Recognition of a STAS domain by a nanobody

A surface rich in glycine, alanine and serine offers a binder few large side chains to grip. Such was the problem posed by a STAS domain-containing protein from Streptomycetaceae, where the site spanned a helical face and the neighbouring strands, with small residues scattered among leucines and charged groups. All structures here were computed, and every change in binding reflects a prediction of interface quality rather than a measurement.

Target sequence: MTSARPAAGLGVSALAGRPGLRLWGEIGLRTSRTWAGALESLPGLGGSARCVYLELSGVTFVDVAGATALALTAQGLDGGRRIIVHRPPPSLCRTLEMFWSDLAGIEVTA

Starting nanobody: QVQLVESGGGLVQPGRSLRLSCAASGYTISASLVAWYRQAPGKQRELVASILAGDILVYADSVKGRFTISRDNGKNTVYLQMNSLKPEDTAVYYCNVLDKNYWGQGTQVTVSS

The predicted pose of the binder on its target:
């Protein structure tokens, strides 16, 4: 079901069954504060876990700044930890492939 | 020494309310990333509610609209207001400071008809 709300928003909720967050909407200039807060908090949600999860199937767009913020968050993780990104929009996949293809701290899943 | 002490749990009938408190000592909670978790018997601990960076309030879908997380920086305390309680909310509830991995000992909430 597609939401009828304007694409300027970004929602955030806790994932069930695993440490992480589900987001929906768009990641861009108008939502950058919400995205930054989610990313800053994400490592702590995992505690000692090696993986923390982002469920992005409800996110329709990620701009380059948003993708960069995610990549930098992953670079800042302790060694061996990673962010599992589930069902990101194509825009995020393209940016990660183009500029961050060797980043060990992110794993994209379908 | 940092301590987090949860209180306010108990046995209540479905549809009733409880307010949980988490008092911090040895640590100032005002700018911290705080959360409530719960663990039911035989299940993994799950995130219930959190105040994330930028004061973003996040809830599990199962409690959204019924539970409210808040804090009172003057009392160095985090709260969880739990309305319209259901048997499925039965668990030990834990307070947590995310970025420091500090945990309380937990408070039991039992919702039984």
């Amino acid at each position: 079901m597609t939401s009828a709300r304007p694409a300027a928003g970004l929602g955030v909720s806790a994932l069930a069954g695993r440490p992480g967050l589900r987001l929906w909407g768009e990641i861009g200039l108008r939502t950058s504060r919400t995205w930054a807060g989610a990313l800053e908090s994400l490592p702590g949600l995992g505690g000692s876990a090696r993986c923390v999860y982002l469920e992005l199937s409800g996110v329709t767009f990620v701009d380059v700044a948003g993708a960069t913020a995610l990549a930098l968050t992953a670079q800042g993780l302790d060694g061996g930890r990673r962010i599992i990104v589930h069902r990101p929009p194509p825009s995020l996949c393209r940016t990660l492939e183009m500029f961050w293809s060797d980043l060990a701290g992110i794993e994209v899943t379908a | 020494q940092v301590q987090l002490v949860e209180s306010g749990g108990g046995l209540v009938q479905p549809g009733r309310s409880l307010r949980l408190s988490c008092a911090a000592s040895g640590y100032t909670i005002s700018a911290s990333l705080v959360a409530w978790y719960r663990q039911a018997p035989g299940k993994q601990r799950e995130l219930v509610a959190s105040i994330l960076a930028g004061d973003i309030l996040v809830y599990a879908d199962s409690v959204k609209g019924r539970f409210t997380i808040s804090r009172d920086n003057g009392k160095n305390t985090v709260y969880l207001q739990m309305n319209s309680l259901k048997p499925e909310d039965t668990a030990v509830y834990y307070c947590n400071v995310l970025d420091k991995n500090y945990w309380g000992q937990g408070t039991q909430v039992t919702v039984s008809s």

Residues are numbered sequentially along each chain, without an antibody numbering scheme. Each step made a replacement in the nanobody and was compared with the reference, the best design up to that point.

The first step, L98Y, altered a CDR3 leucine that lay against the target's Gly44 and Leu45. The variant was a far poorer predicted binder, and no reliable complex emerged. A large, rigid ring may have been hard to accommodate where leucine had fitted against the helix.

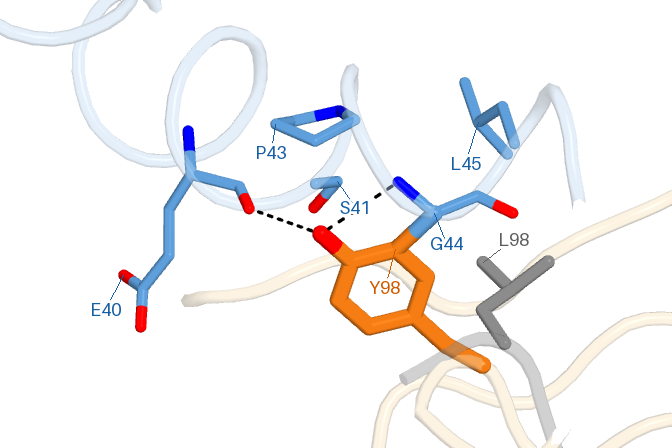
L98Y near target Glu40, Ser41, Gly44 and Leu45, with the old side chain gray, the new one orange and target residues blue. Only one of the repeated predictions is pictured each time, with dashes for its possible hydrogen bonds; some don't hold up in repeat predictions, and the text doesn't count them.

In CDR2, I56R replaced an isoleucine resting on target Thr34 and Gly37. This was predicted to diminish binding sharply, and the docking became uncertain. A long, charged side chain was probably a poor substitute for compact hydrocarbon packing.

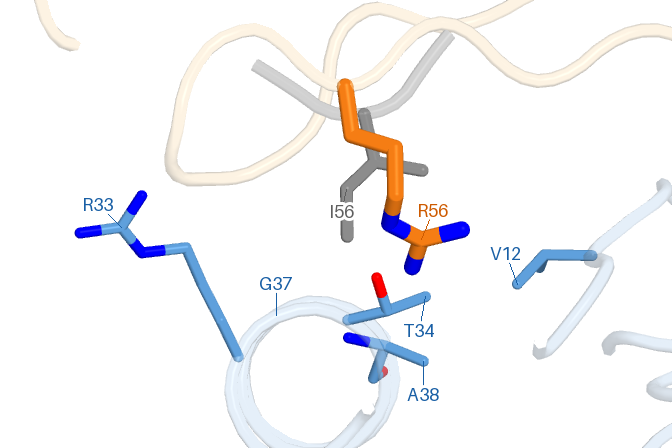
I56R laid onto the earlier design's pose, near target Arg33, Thr34 and Gly37.

L52N changed another CDR2 residue, which contacted the target's Leu21 and Ser41. It came out far behind in the prediction, with no dependable binding geometry. Asparagine resembles leucine in outline, but its amide is costly to bury without hydrogen-bond partners, which suggested that this spot needed a nonpolar group.

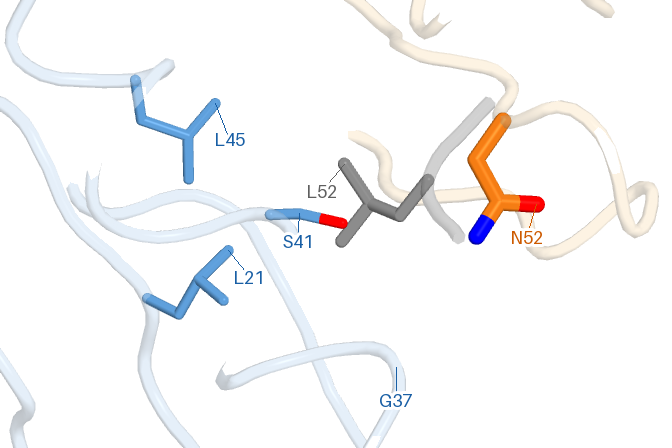
L52N laid onto the earlier design's pose, near target Leu21, Ser41 and Leu45.

With L98S, serine took the place of the leucine covering target Gly44 and Leu45. Predicted binding diminished. Serine only grazed Gly44 and no longer reached Leu45, so the loss of nonpolar contact was the likely cause.

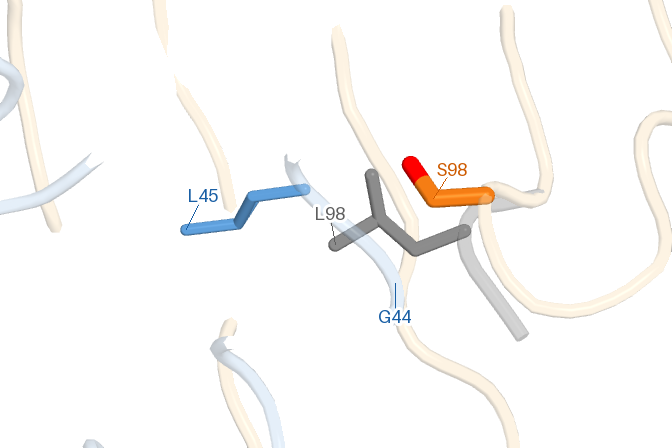
L98S beside target Gly44 and Leu45.

N101Q lengthened a CDR3 asparagine that had only brushed target Gly47. The result was a better predicted binder, and it became the reference. Gln101 formed a hydrogen bond to the backbone of target Gly44. One extra methylene apparently brought the amide within reach of a main chain that glycine leaves exposed.

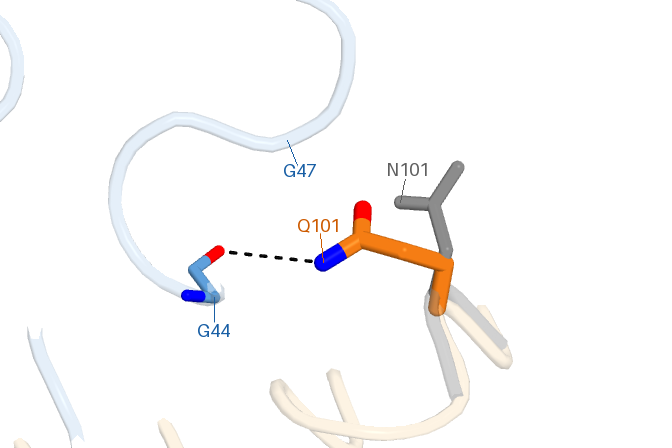
N101Q beside target Gly44 and Gly47.

L98A cut the side chain lying on target Gly44 and Leu45 down to a methyl group. The variant fell far behind in the prediction. Alanine retained only a faint contact with Gly44, implying that nonpolar character was of little use without sufficient reach.

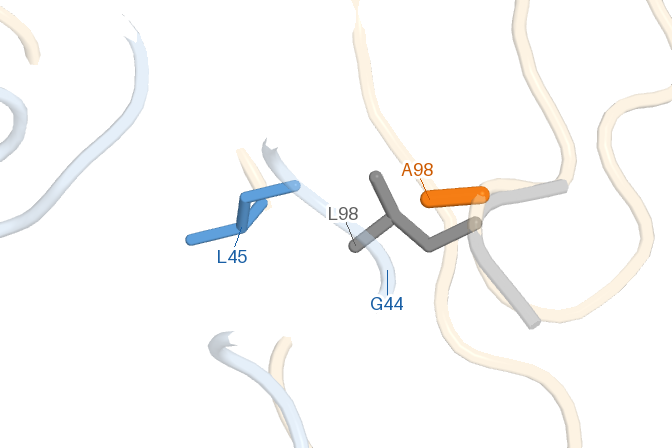
L98A beside target Gly44 and Leu45.

G54L added a side chain to a CDR2 glycine that had no persistent contact with the target. It was predicted to boost binding and was carried forward. Leu54 settled against target Arg33, Ala36 and Gly37, and its backbone hydrogen-bonded to Arg33, while the binder's Ile56 lost contact with Gly37. Covering more of the helix probably outweighed that loss.

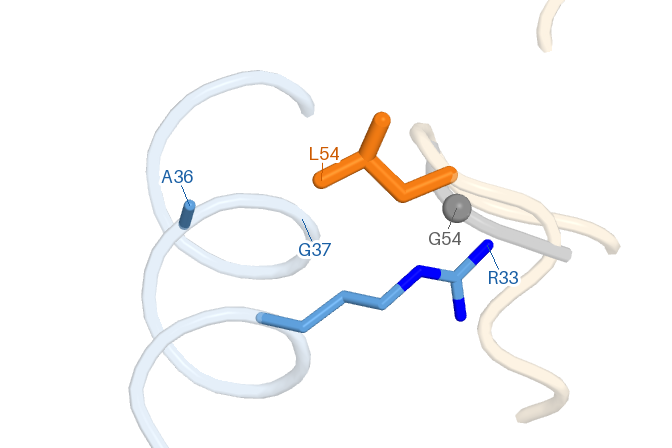
G54L beside target Arg33, Ala36 and Gly37.

L54D then put a carboxylate in place of the leucine touching target Arg33, Ala36 and Gly37. This gave a much poorer predicted binder that could not be placed with confidence. Although aspartate can pair with arginine, the patch seemed to favor nonpolar cover over charge complementarity.

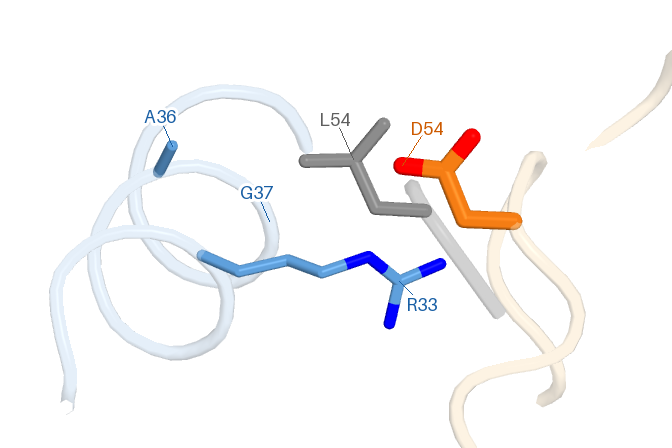
L54D laid onto the earlier design's pose, near target Arg33, Ala36 and Gly37.

In CDR1, L33A shortened a leucine that leaned on target Ser41. Predicted binding was essentially unchanged, and the reference stood. Alanine scarcely reached Ser41, so the leucine's packing had presumably contributed little.

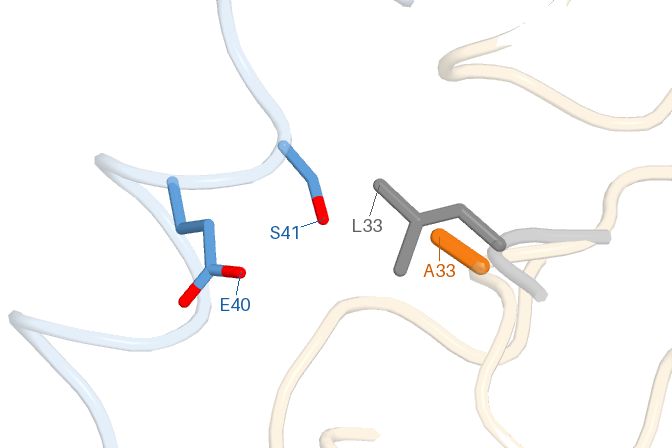
L33A near target Glu40 and Ser41.

L33Q offered target Ser41 an amide in place of the same leucine. The variant came out ahead in the prediction and became the reference. Gln33 kept the packing and added a hydrogen bond to Ser41, probably supplying a polar partner that neither leucine nor alanine could provide.

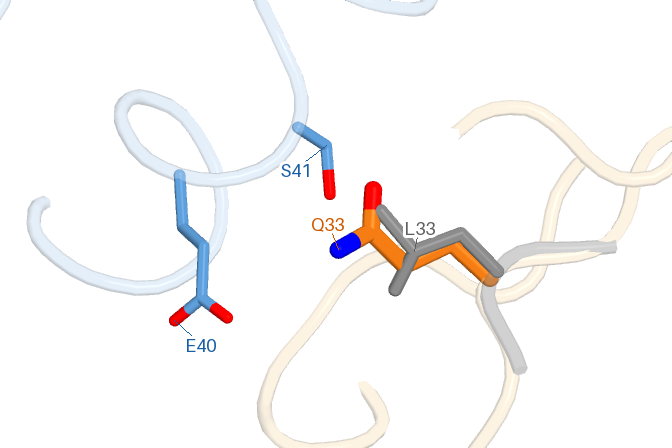
L33Q near target Glu40 and Ser41.

A53Q enlarged a CDR2 alanine that sat against target Gly37 and Glu40 and hydrogen-bonded through its backbone to Ser41. The predicted loss of binding was large. Gln53 touched only Glu40. The binder's Gln33 also lost its bond to Ser41, and its Leu52 lost contact with target Leu21 and Leu45. The longer side chain seemed to have prised the loop away from the helix.

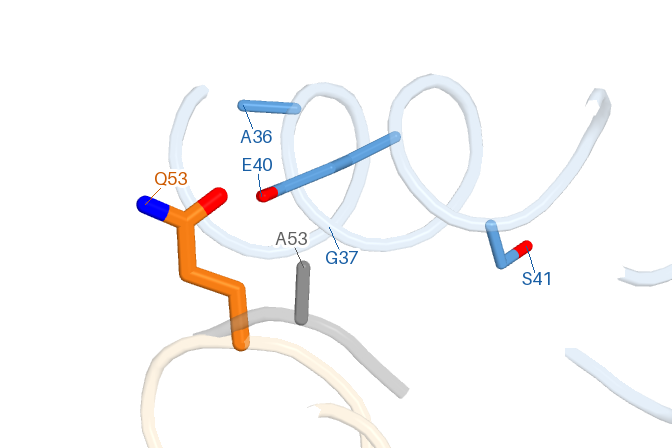
A53Q near target Gly37, Glu40 and Ser41.

I56Q replaced an isoleucine that by now rested only on target Thr34. It yielded a poorer predicted binder. Glutamine still touched Thr34, while the binder's Val58 exchanged contact with target Leu21 for Ala14. These shifts did not clearly explain the decline, though glutamine, like arginine, was longer and more polar than the original residue.

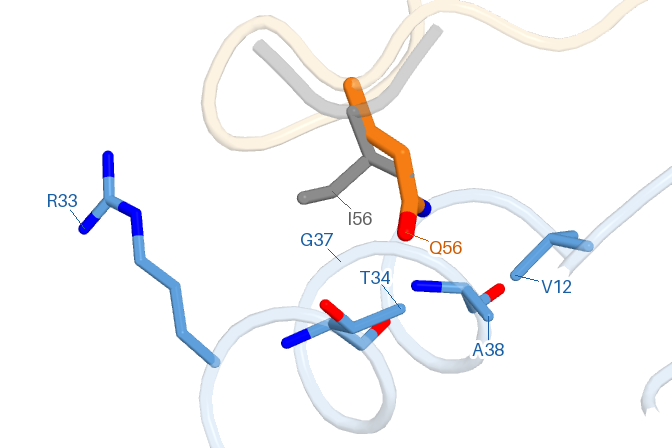
I56Q near target Val12, Thr34 and Gly37.

L98R introduced a positive charge where leucine met target Gly44 and Leu45. Binding was predicted to diminish greatly, and no trustworthy arrangement was found. Burying a guanidinium group on this uncharged patch was probably costly, despite target Glu40 nearby.

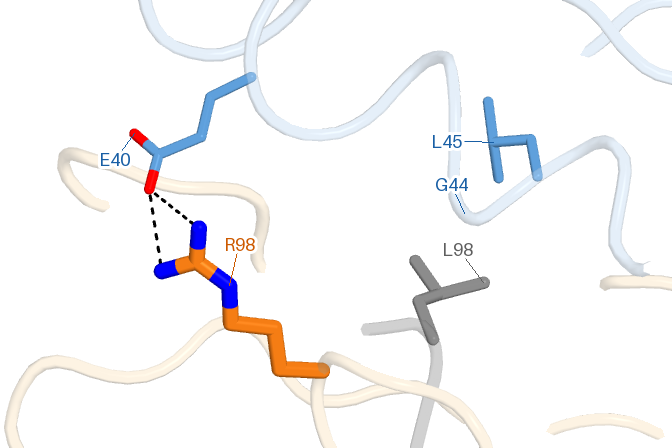
L98R near target Glu40, Gly44 and Leu45.

V58S altered a CDR2 valine nestled against Val12, Ser13 and Leu21 on the target's strands. It came out behind in the prediction. Ser58 hydrogen-bonded to the backbone of target Ala14, but the valine's packing disappeared, as did a hydrogen bond from the binder's Asp61 to target Ser13. The new bond apparently did not repay those losses.

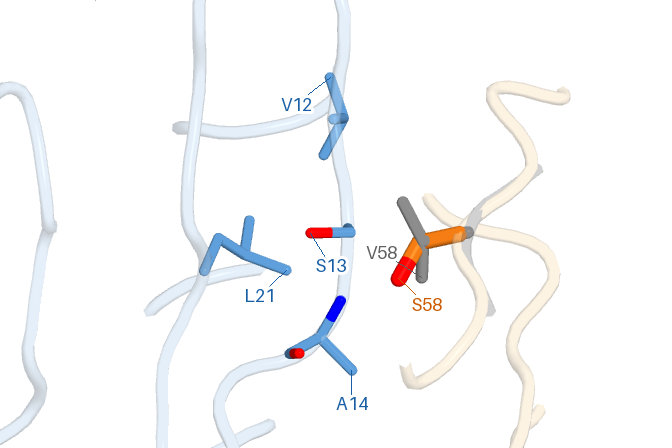
V58S beside target Val12, Ser13, Ala14 and Leu21.

Y59N replaced the adjacent tyrosine, whose main chain hydrogen-bonded to that of target Ala14. The prediction showed no appreciable change, so tyrosine stayed. Asn59 preserved the bond, although the binder's Val58 lost contact with target Leu21. An interaction made by the backbone plausibly depended little on the ring.

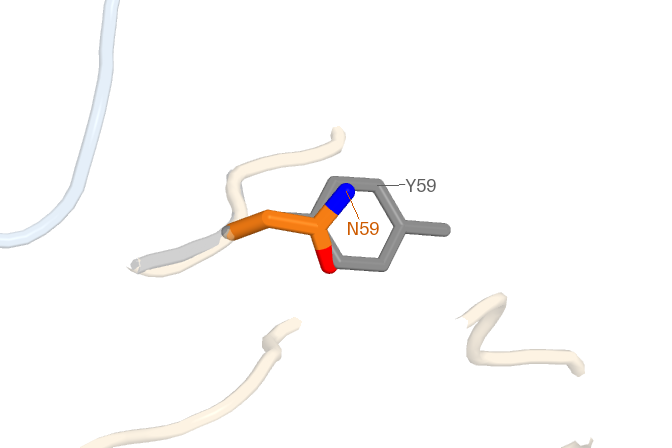
Y59N, with no target residue close enough to be drawn.

L98P substituted a cyclic residue for the leucine on target Gly44 and Leu45. The variant was a poorer predicted binder. Proline maintained both contacts, and the binder's framework Tyr37 gained a hydrogen bond to the backbone of Leu45. The contacts therefore did not explain the result, though proline may have constrained the loop or fitted less closely.

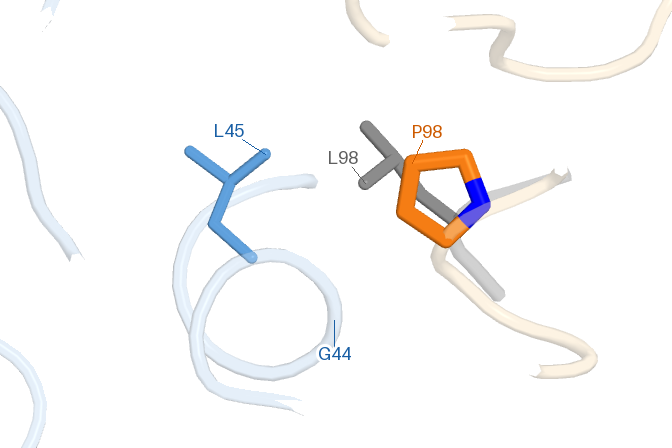
L98P beside target Gly44 and Leu45.

A53F placed an aromatic ring on the alanine that met target Gly37, Glu40 and, through its backbone, Ser41. It came out far behind in the prediction and gave no credible complex. Since polar glutamine and nonpolar phenylalanine both fared badly here, size was the likely obstacle.

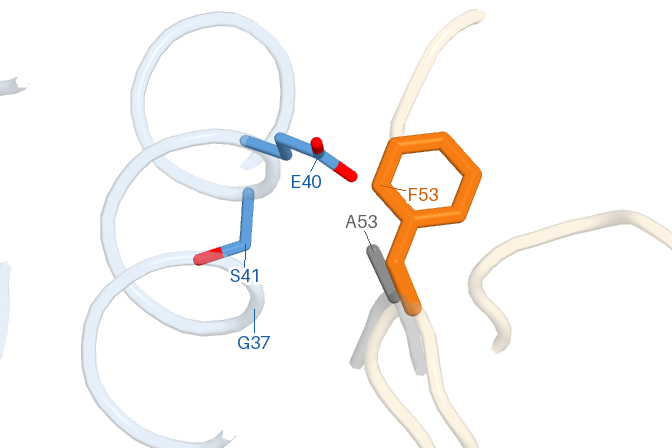
A53F near target Gly37, Glu40 and Ser41.

I56V removed one carbon from the isoleucine on target Thr34. Predicted binding held about level, and isoleucine was retained. Valine still packed against Thr34, and the binder's Val58 gained contact with target Ala14. A compact, branched, nonpolar side chain appeared to suffice.

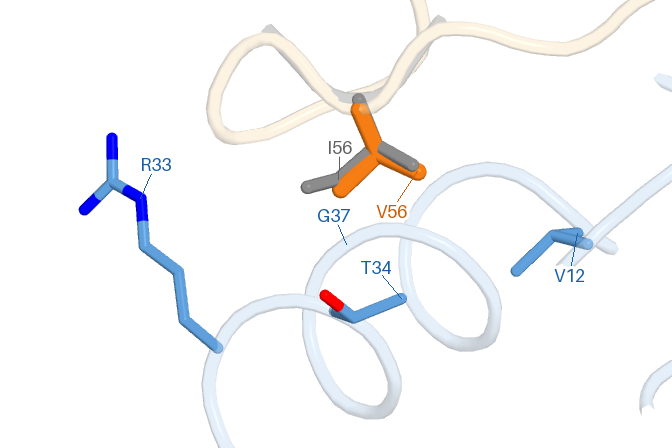
I56V near target Val12, Thr34 and Gly37.

Q33I replaced the glutamine that both touched and hydrogen-bonded to target Ser41. This was predicted to diminish binding. Isoleucine kept the packing but could not make the bond. The binder's Leu52 also lost contact with target Leu45, and its Val58 with target Leu21. The result supported a role for the amide, although these other losses may have contributed.

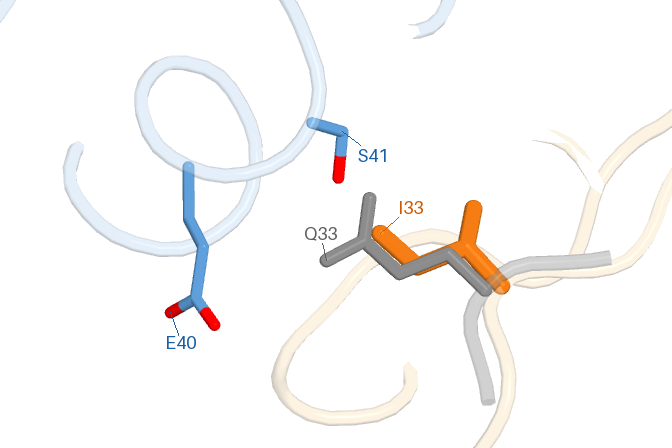
Q33I near target Glu40 and Ser41.

The best design overall was L33Q+G54L+N101Q, a far better predicted binder than the starting nanobody, with a confidently modelled interface.

Final nanobody: QVQLVESGGGLVQPGRSLRLSCAASGYTISASQVAWYRQAPGKQRELVASILALDILVYADSVKGRFTISRDNGKNTVYLQMNSLKPEDTAVYYCNVLDKQYWGQGTQVTVSS

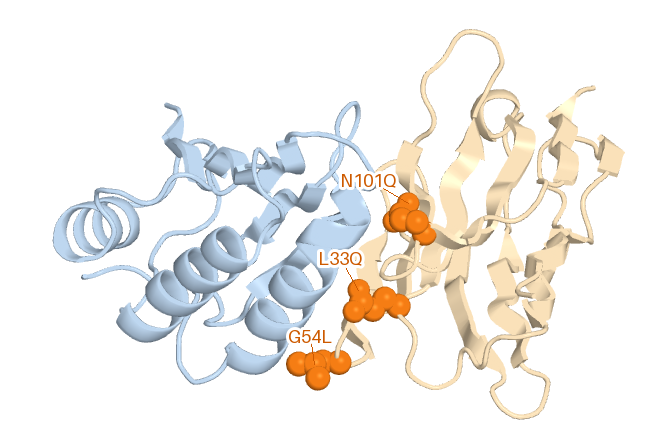
The whole final complex, with the target pale blue, the binder pale orange and the side chains of L33Q+G54L+N101Q as orange spheres.

The predictions favored well-fitted nonpolar side chains at the heart of this interface. The binder's Leu52 lay against target Leu21, Ser41 and Leu45, its Leu54 against Arg33, Ala36 and Gly37, and its Leu98 against Gly44 and Leu45. Binder position 53 needed to stay small, position 56 accepted isoleucine or valine, and valine at 58 covered the strands. Glutamine was favored at binder positions 33 and 101, where it could hydrogen-bond to target Ser41 and the backbone of Gly44. Position 59 contributed through its main chain and tolerated a different side chain. The framework contacts of Leu47 with target Ala14, and of Asp61 with target Ser13 and Arg22, including a salt bridge to the latter, were not tested by replacement.

The predictions argued against bulk at binder position 53, against polar or charged groups at 52, 54, 56 and 58, and against every alternative tried for Leu98. They favored new hydrogen bonds where these were added without sacrificing the packing already in place.